The target is a ryanodine receptor Ryr domain-containing protein from Alphaproteobacteria, possibly a single domain of it.

Target sequence: MNSDSFQESLNSIARTVHEAVRAWSTAHGQSDIPNWDDAPEWMRASTYESVVRVIENAGMSGRELHQFWVEEKMRDGWQYGPTKSSEARAHPLMIPFDELPVTERLKDDLVVAIVRALTRQEGDILEPVFRPETIND

Starting minibinder sequence: MSPYERRIRRALRPVLRYLDREAARNPARAPRYRRGRRILRRELRRVARRGAGDEPAPPPASSWR

Co-folded model of the target and the binder:
């Protein structure tokens, strides 16, 4: 597995991202996310899309990833609603990044940090970029 | 350990420290923080097994577009 040009499989990266987001969500009171192996295909596909976006867009931020997700939801006919409903195509997180609860903003930052660490040049930049200890500032 | 495992451990270290800190600071919510921690450690164990060379790594660009 050791080489100068290390490349990770998309499936393996997406699995790690999903499980990290699930862990974060569980810690903050959202325990309804299935593990990767039990996740429905649309959920796995959403994770793949996020991973691909970060890979294809060097320097992408969590803010930009969130905006991309909102744009994709709007394209699929979704709009803001205070309660998530697939039937109504309404989602409470279809709001600007700066209006997201900090724990939701950190999910986007976590996705970016993981993908960046696993697919691009060597370095340890996650700790400076992802700062969960500042969650209440 | 493999370069992949090293990078993911570094990426998740701040999360693990945060979850430990919050479990200590908030006993009423500690079980959910510990559950989150358990999920992360399970994934790290999976990555450690994968780092033993049991998964291929295709080129990302050629796979997607």
């Amino acid at each position: 597995m050791n080489s100068d040009s290390f490349q990770e499989s998309l499936n393996s990266i997406a699995r790690t991202v999903h499980e990290a987001v699930r862990a974060w969500s569980t810690a903050h009171g959202q325990s309804d996310i299935p593990n990767w192996d039990d996740a429905p295909e649309w959920m796995r596909a959403s994770t793949y899309e996020s991973v691909v976006r970060v890979i294809e867009n060097a320097g992408m931020s969590g803010r930009e990833l969130h905006q991309f997700w909102v744009e994709e939801k709007m394209r699929d006919g979704w709009q803001y609603g205070p309660t998530k409903s697939s039937e109504a195509r309404a989602h409470p997180l279809m709001i600007p990044f700066d209006e997201l609860p900090v724990t939701e903003r950190l999910k986007d930052d976590l996705v970016v940090a993981i993908v960046r660490a696993l697919t691009r040049q060597e370095g340890d930049i996650l700790e400076p970029v992802f700062r969960p200890e500042t969650i209440n500032d | 350990m493999s370069p992949y495992e090293r990078r993911i451990r570094r990426a998740l270290r701040p999360v693990l420290r945060y979850l430990d800190r919050e479990a200590a600071r908030n006993p009423a919510r500690a079980p959910r923080y510990r559950r989150g921690r358990r999920i992360l450690r399970r994934e790290l164990r999976r990555v450690a097994r994968r780092g033993a060379g049991d998964e291929p790594a295709p080129p990302p660009a050629s796979s997607w577009r």

Every structure and outcome here is a computed prediction, and none rests on a binding measurement.

## Trial 1: Ala57Gly

Ala57, in the binder's C-terminal tail, has no lasting contact with the target. With glycine there, the design is predicted to bind better and replaces the starting design as the reference. Gly57 finds no steady partner either, and as the binder shifts, its Arg50 loses a hydrogen bond to target Ser12. The contacts do not explain the gain.

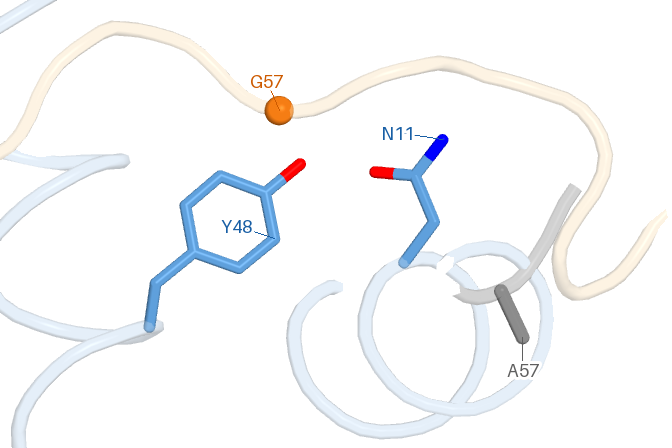
Ala57Gly near target Asn11 and Tyr48, with the old binder overlaid on the new pose, the old side chain gray, the new orange and target residues blue. Throughout, dashed lines are the polar contacts of just the one model drawn; a bond that most other predictions lack is treated as absent in the text.

## Trial 2: Arg65Tyr

Arg65 ends the tail and holds nothing on the target. The modelled interface deteriorates sharply, and the mutation is dropped. Tyr65 hydrogen-bonds to target His18 and Thr47 and lies against Trp42 and Met43, but the binder moves and its Ile8 leaves target Ile114. Anchoring the tail here may compromise the fit of the helices.

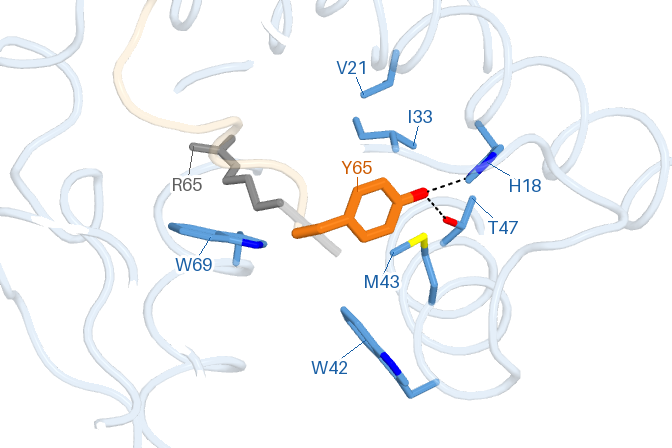
Arg65Tyr with target His18, Ile33, Trp42, Met43 and Thr47.

## Trial 3: Leu19Phe + Arg32Gly

Leu19, in the binder's first helix, only grazes target Ala27. Arg32, in the second, hydrogen-bonds to the Ala27 backbone and lies along target residues 27 to 29. The pair is predicted to bind better and becomes the reference. Phe19 covers target Ala23, Trp24 and Ala27, Gly32 makes little contact, and binder Tyr33 gains contact with target His28. The larger ring plausibly fills a hydrophobic patch that leucine hardly reaches, though neither mutation is tested alone.

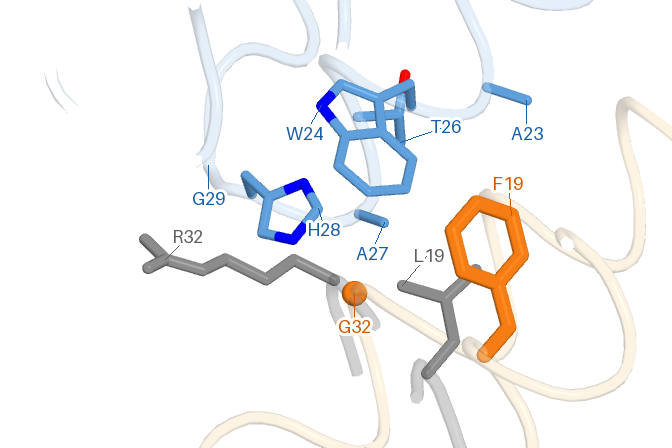
Leu19Phe + Arg32Gly with target Ala23, Trp24, Ala27 and His28.

## Trial 4: Glu22Gln + Gly57Asp

Glu22, in the first helix, brushes target Asn136, and Gly57 now skims target Ser9 and Asn11. Predicted binding is about the same, so the reference stays. Both new residues remain at the fringe of the interface, where changes in charge probably matter little.

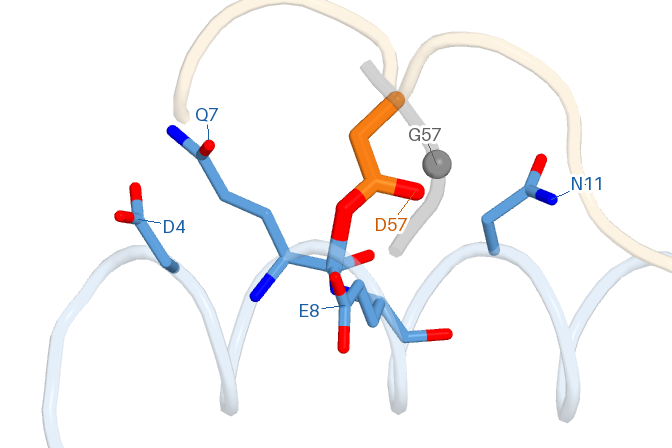
Gly57Asp with target Asp4, Gln7, Glu8 and Asn11.

## Trial 5: Tyr33Ala + Gly36Gln + Trp64Leu

In the second helix, Tyr33 rests on target Ala27 and His28 and hydrogen-bonds to the histidine, while Gly36 lightly touches target Ala23 and Thr26. Tail residue Trp64 lies against target Ala45 and Glu49. This variant is predicted to bind far worse and is discarded. It has no reliable placement on the target, so new contacts cannot be read. Losing the tyrosine ring or crowding position 36 could be responsible, as could losing the tryptophan.

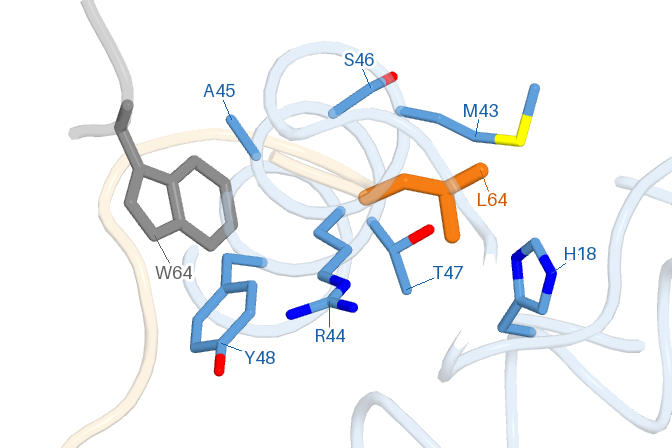
Trp64Leu, overlaid on the reference pose, near target Arg44, Ala45 and Tyr48.

## Trial 6: Tyr33Arg

Only Tyr33 changes, the binder residue that meets target Ala27 and His28. The modelled interface deteriorates greatly, so tyrosine stays. Arg33 touches Ala27 and hydrogen-bonds to its backbone but abandons His28, and binder Tyr18 slips off target Pro132. A flexible, charged chain seems a poor substitute for a ring that both contacts and hydrogen-bonds the histidine.

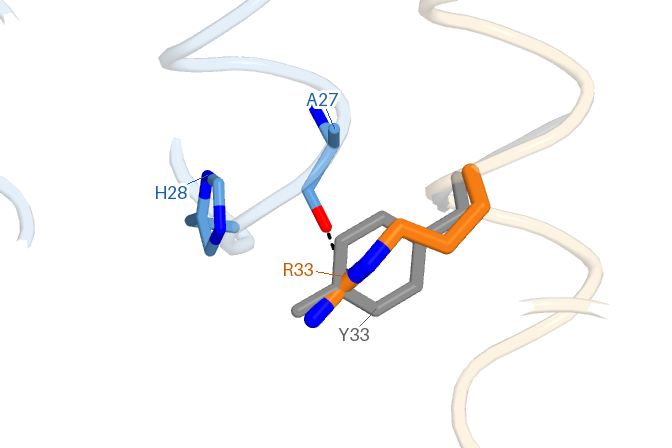
Tyr33Arg with target Ala27 and His28.

## Trial 7: Tyr4His + Phe19Leu + Arg21Leu

All of these lie in the first helix. Tyr4 touches target Leu118, Phe19 covers target Ala23, Trp24 and Ala27, and Arg21 hydrogen-bonds to the backbone of target Glu133. The combination is predicted to bind worse and is not kept. His4 still reaches Leu118, but Leu19 scarcely meets Ala27 and Leu21 has no steady partner. The loss agrees with a role for Phe19 without isolating it.

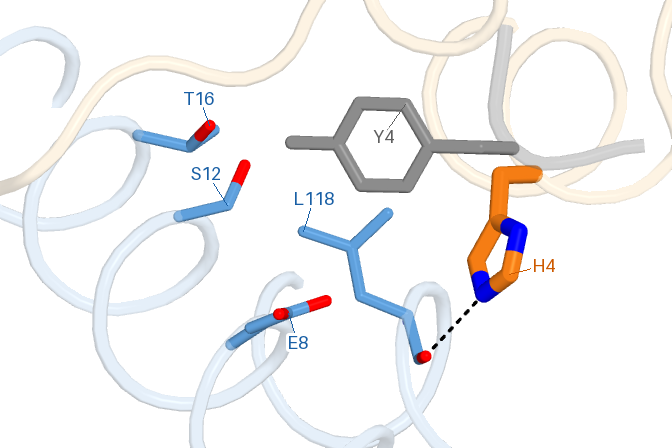
Tyr4His with target Glu8, Ser12, Thr16 and Leu118.

## Trial 8: Arg7Asp + Gly36Val + Glu43Asp

Arg7, in the first helix, leans on target Ala117 and Arg120. In the second, Gly36 sits near target Ala23 and Thr26, and Glu43 hydrogen-bonds to target Thr16 and touches Glu19. Predicted binding is far worse, and the reference stands. No dependable bound arrangement emerges. Aspartate may be too short to reach Thr16, valine may crowd the neighbouring target helix, or the charge reversal at position 7 may be at fault.

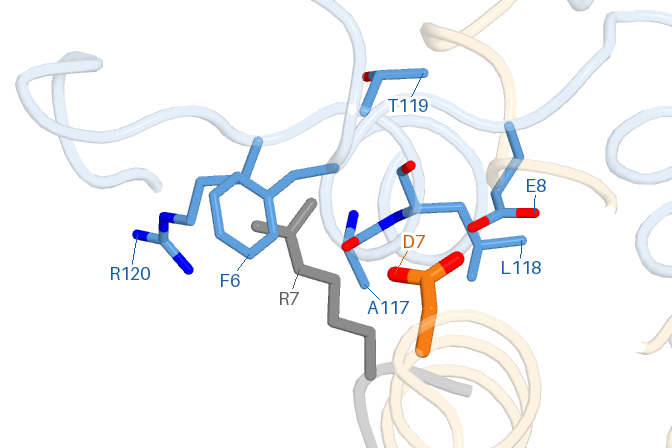
Arg7Asp, overlaid on the reference pose, near target Ala117, Leu118 and Arg120.

## Trial 9: Tyr4Trp + Ile8Val + Pro59Val

Early in the first helix, Tyr4 touches target Leu118, and Ile8 touches both Leu118 and Thr16. Pro59, in the tail, has no regular partner. The modelled interface improves, and this design becomes the reference. Trp4 spans target Ser12, Ile13 and Leu118, Val8 keeps Leu118, and Val59 just brushes target Arg44. Binder Ala11 also reaches Leu118, Arg7 hydrogen-bonds to its backbone, and Arg21 forms a salt bridge with target Glu133, although binder Tyr18 leaves target His28. A broader ring beside a smaller neighbour may seat the helix better around Leu118, but the credit belongs to the set.

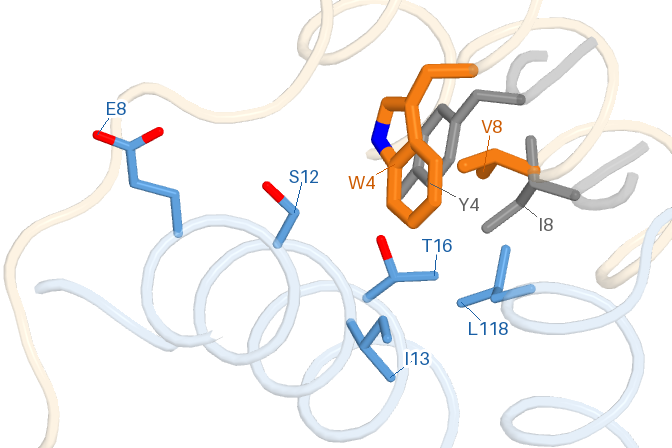
Tyr4Trp + Ile8Val with target Ser12, Ile13, Thr16 and Leu118.

## Trial 10: Pro56His

Tail residue Pro56 makes no persistent target contact. The modelled interface is essentially unchanged, and proline is retained. His56 touches target Glu8, while binder Arg21 loses its salt bridge to target Glu133. These peripheral contacts may offset each other, or simply count for little.

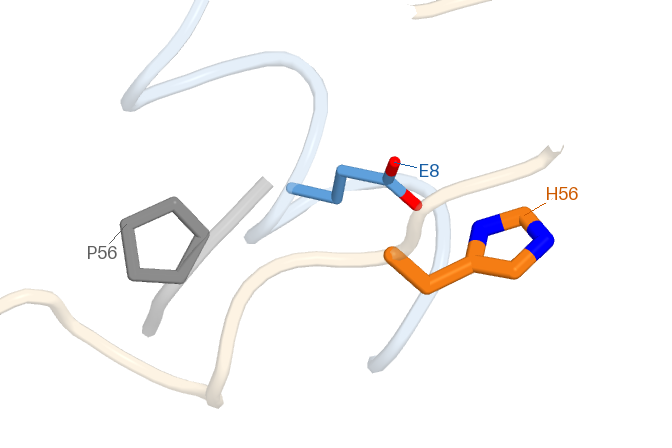
Pro56His beside target Glu8, with the old binder overlaid on the new pose.

## Trial 11: Glu55Asp + Val59Ile

In the tail, Glu55 forms a salt bridge with target Arg15, and Val59 grazes target Arg44. The variant is predicted to bind about as well as the reference, which stays. The shorter Asp55 gives up the salt bridge, while Ile59 finds target Ile55 and binder Pro56 meets target Ile13. The tail appears able to trade one set of contacts for another.

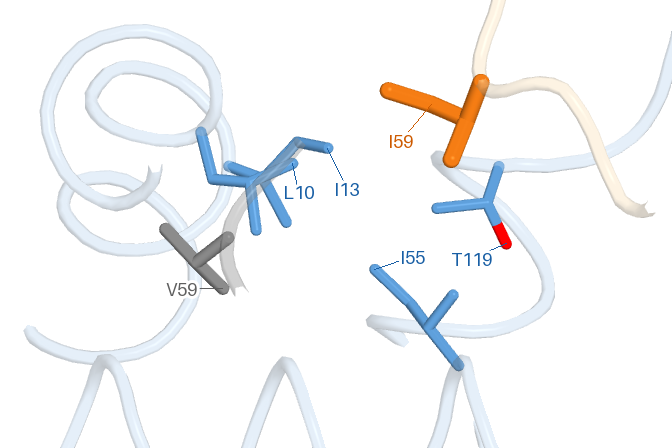
Val59Ile near target Leu10, Ile13 and Ile55, with the old binder overlaid on the new pose.

## Trial 12: Leu40Phe + Glu43Lys + Ser62Leu

In the second helix, Leu40 fits against target Ala20 and Ala23, and Glu43 hydrogen-bonds to target Thr16. Ser62, in the tail, has no steady contact. The design is predicted to bind much worse and is set aside. Its position on the target is too uncertain to assign contacts. Phenylalanine may be too bulky against the alanines, and lysine would put a positive charge near target Arg15, but these effects cannot be separated.

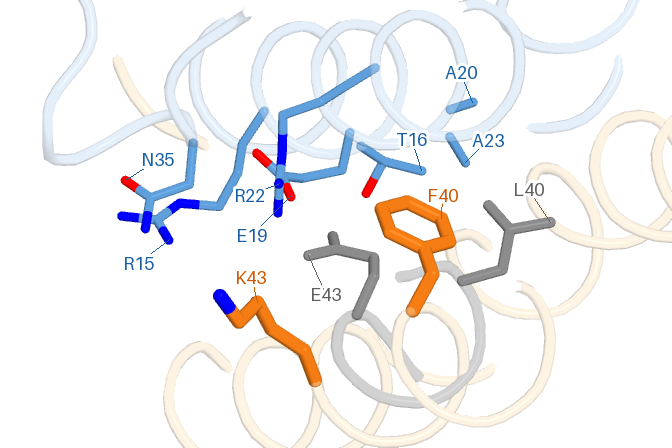
Leu40Phe + Glu43Lys, overlaid on the reference pose, with target Arg15, Thr16, Glu19, Ala20 and Ala23.

## Trial 13: Tyr33His + Glu43Val

Both second-helix residues make hydrogen bonds to the target, Tyr33 to His28 and Glu43 to Thr16. The modelled interface deteriorates severely, and neither mutation is kept. His33 touches only target Ala27, and Val43 only target Glu19. Histidine probably lacks tyrosine's reach, and valine's side chain cannot hydrogen-bond, so the helix seems to lose its hold toward both ends.

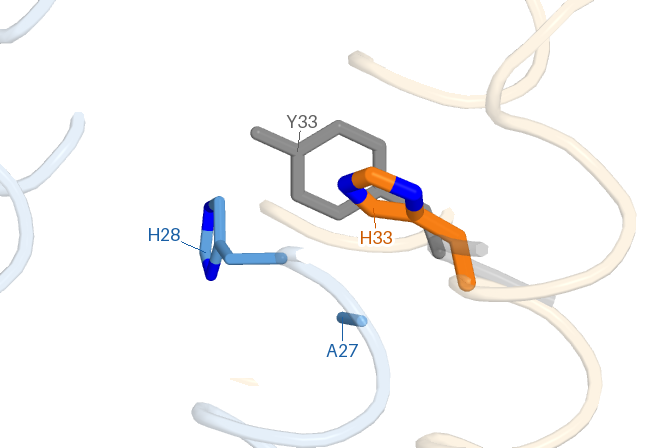
Tyr33His with target Ala27 and His28.

## Trial 14: Arg46Phe + Ser63Gln

Arg46, in the second helix, lies against target Arg15 despite their like charges, and tail residue Ser63 has no lasting contact. Predicted binding holds level, leaving the reference in place. Phe46 keeps the Arg15 contact, Gln63 stays free, and binder Glu43 gains a salt bridge to Arg15, while the bridge from binder Arg21 to target Glu133 is lost. The apparent charge repulsion may therefore cost little.

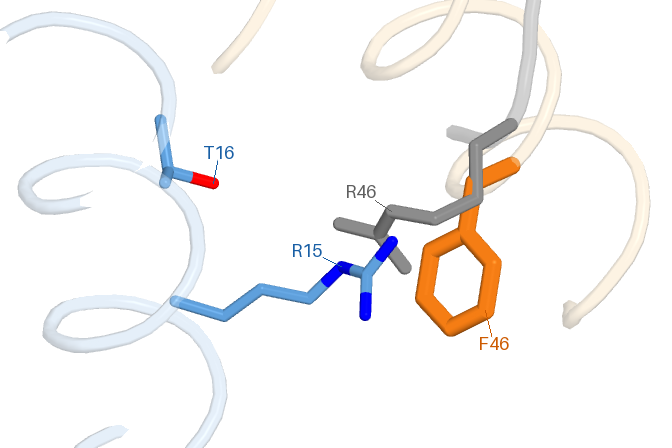
Arg46Phe with target Arg15 and Thr16.

## Trial 15: Phe19Leu + Glu43Pro

Binder Phe19 covers target Ala23, Trp24 and Ala27, and binder Glu43 meets target Thr16 and Glu19. The pair is predicted to bind far worse and is dropped. Leu19 hardly reaches Ala27, Pro43 has no stable contact, and binder Tyr33 loses its hydrogen bond to target His28. Binder Leu44 moves against Thr16 and Glu19, suggesting that proline distorts the second helix, on top of the packing lost at position 19.

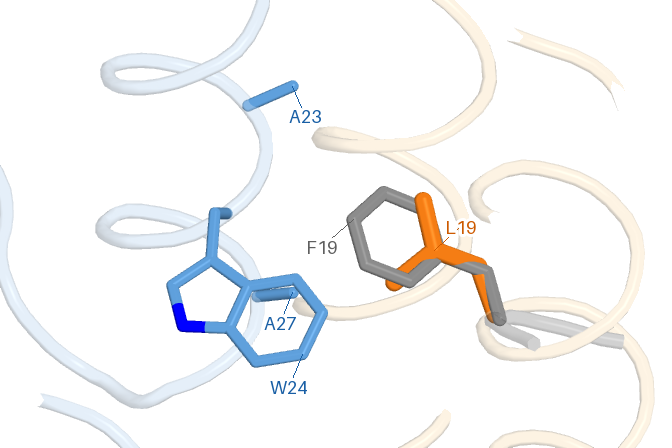
Phe19Leu with target Ala23, Trp24 and Ala27.

## Trial 16: Arg10Gly + Arg17Lys + Arg65Pro

In the first helix, Arg10 skims target Leu126 and Arg17 has no steady partner in the reference. Neither does Arg65 in the tail. The modelled interface shows no real change, so the arginines remain. None of the replacements engages the target, which suggests these side chains contribute little.

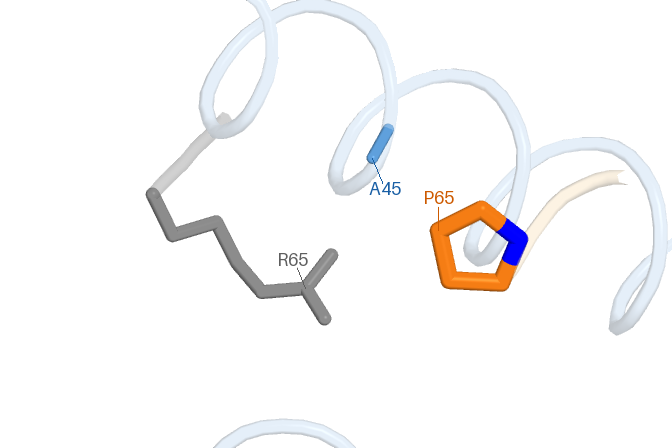
Arg65Pro near target Ala45, with the old binder overlaid on the new pose.

## Trial 17: Pro58Tyr

Pro58 sits in the tail without a consistent target contact. With tyrosine, predicted binding stays about where it is, and the reference is retained. Tyr58 finds no partner, and binder Pro14 leaves target Pro128 at no evident cost. An aromatic ring seems to add little without a surface to cover.

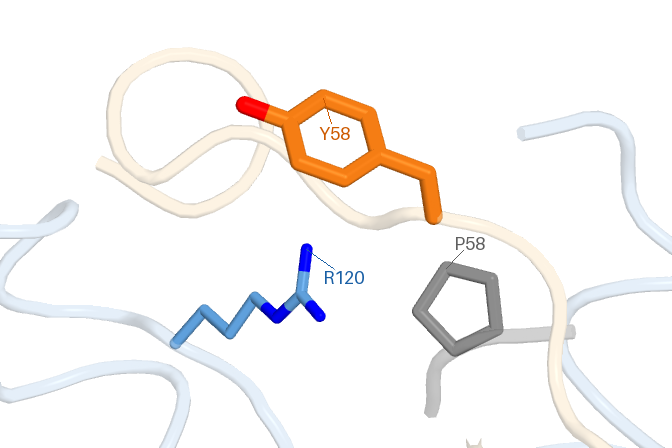
Pro58Tyr near target Arg120, with the old binder overlaid on the new pose.

## The best design and what the target favors

The best design comes from trial 9 and carries Tyr4Trp + Ile8Val + Leu19Phe + Arg32Gly + Ala57Gly + Pro59Val. It is predicted to bind far better than the starting design, with a confidently modelled interface.

Final sequence: MSPWERRVRRALRPVLRYFDREAARNPARAPGYRRGRRILRRELRRVARRGAGDEPGPVPASSWR

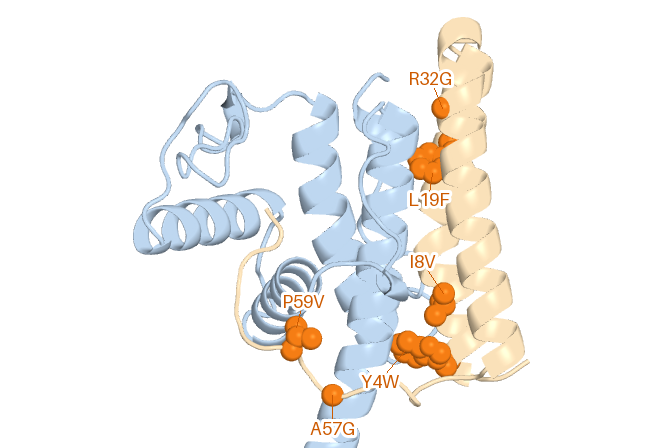
The final complex, with the target pale blue, the binder pale orange and side chains that differ from the start as orange spheres.

The predictions favor a first helix with a hydrophobic face and large aromatic rings at positions 4 and 19. Binder Trp4, Val8 and Ala11 gather around target Leu118, while Val15, Tyr18 and Phe19 surround target Trp24. The support for Trp4 and Phe19 comes from combined mutations, and Val15 and Tyr18 are untested.

On the second helix, the clearest preference is tyrosine at position 33, meeting target Ala27 and His28. Glutamate at 43, hydrogen-bonded to target Thr16, also looks worth keeping: every variant that replaces it is predicted to bind far worse, though each carries other mutations. The same caveat applies to keeping glycine at 36 and leucine at 40, where larger side chains may crowd the target surface around Ala23. The untested Ile39 also lies against this surface.

The salt bridges from binder Arg21 and Glu55 appear dispensable, and positions 10, 17, 22, 46 and much of the tail tolerate the changes tried. The predictions argue against tyrosine at position 65, a charge reversal or proline at 43, and any mutation that gives up the hold of Tyr33 on target His28.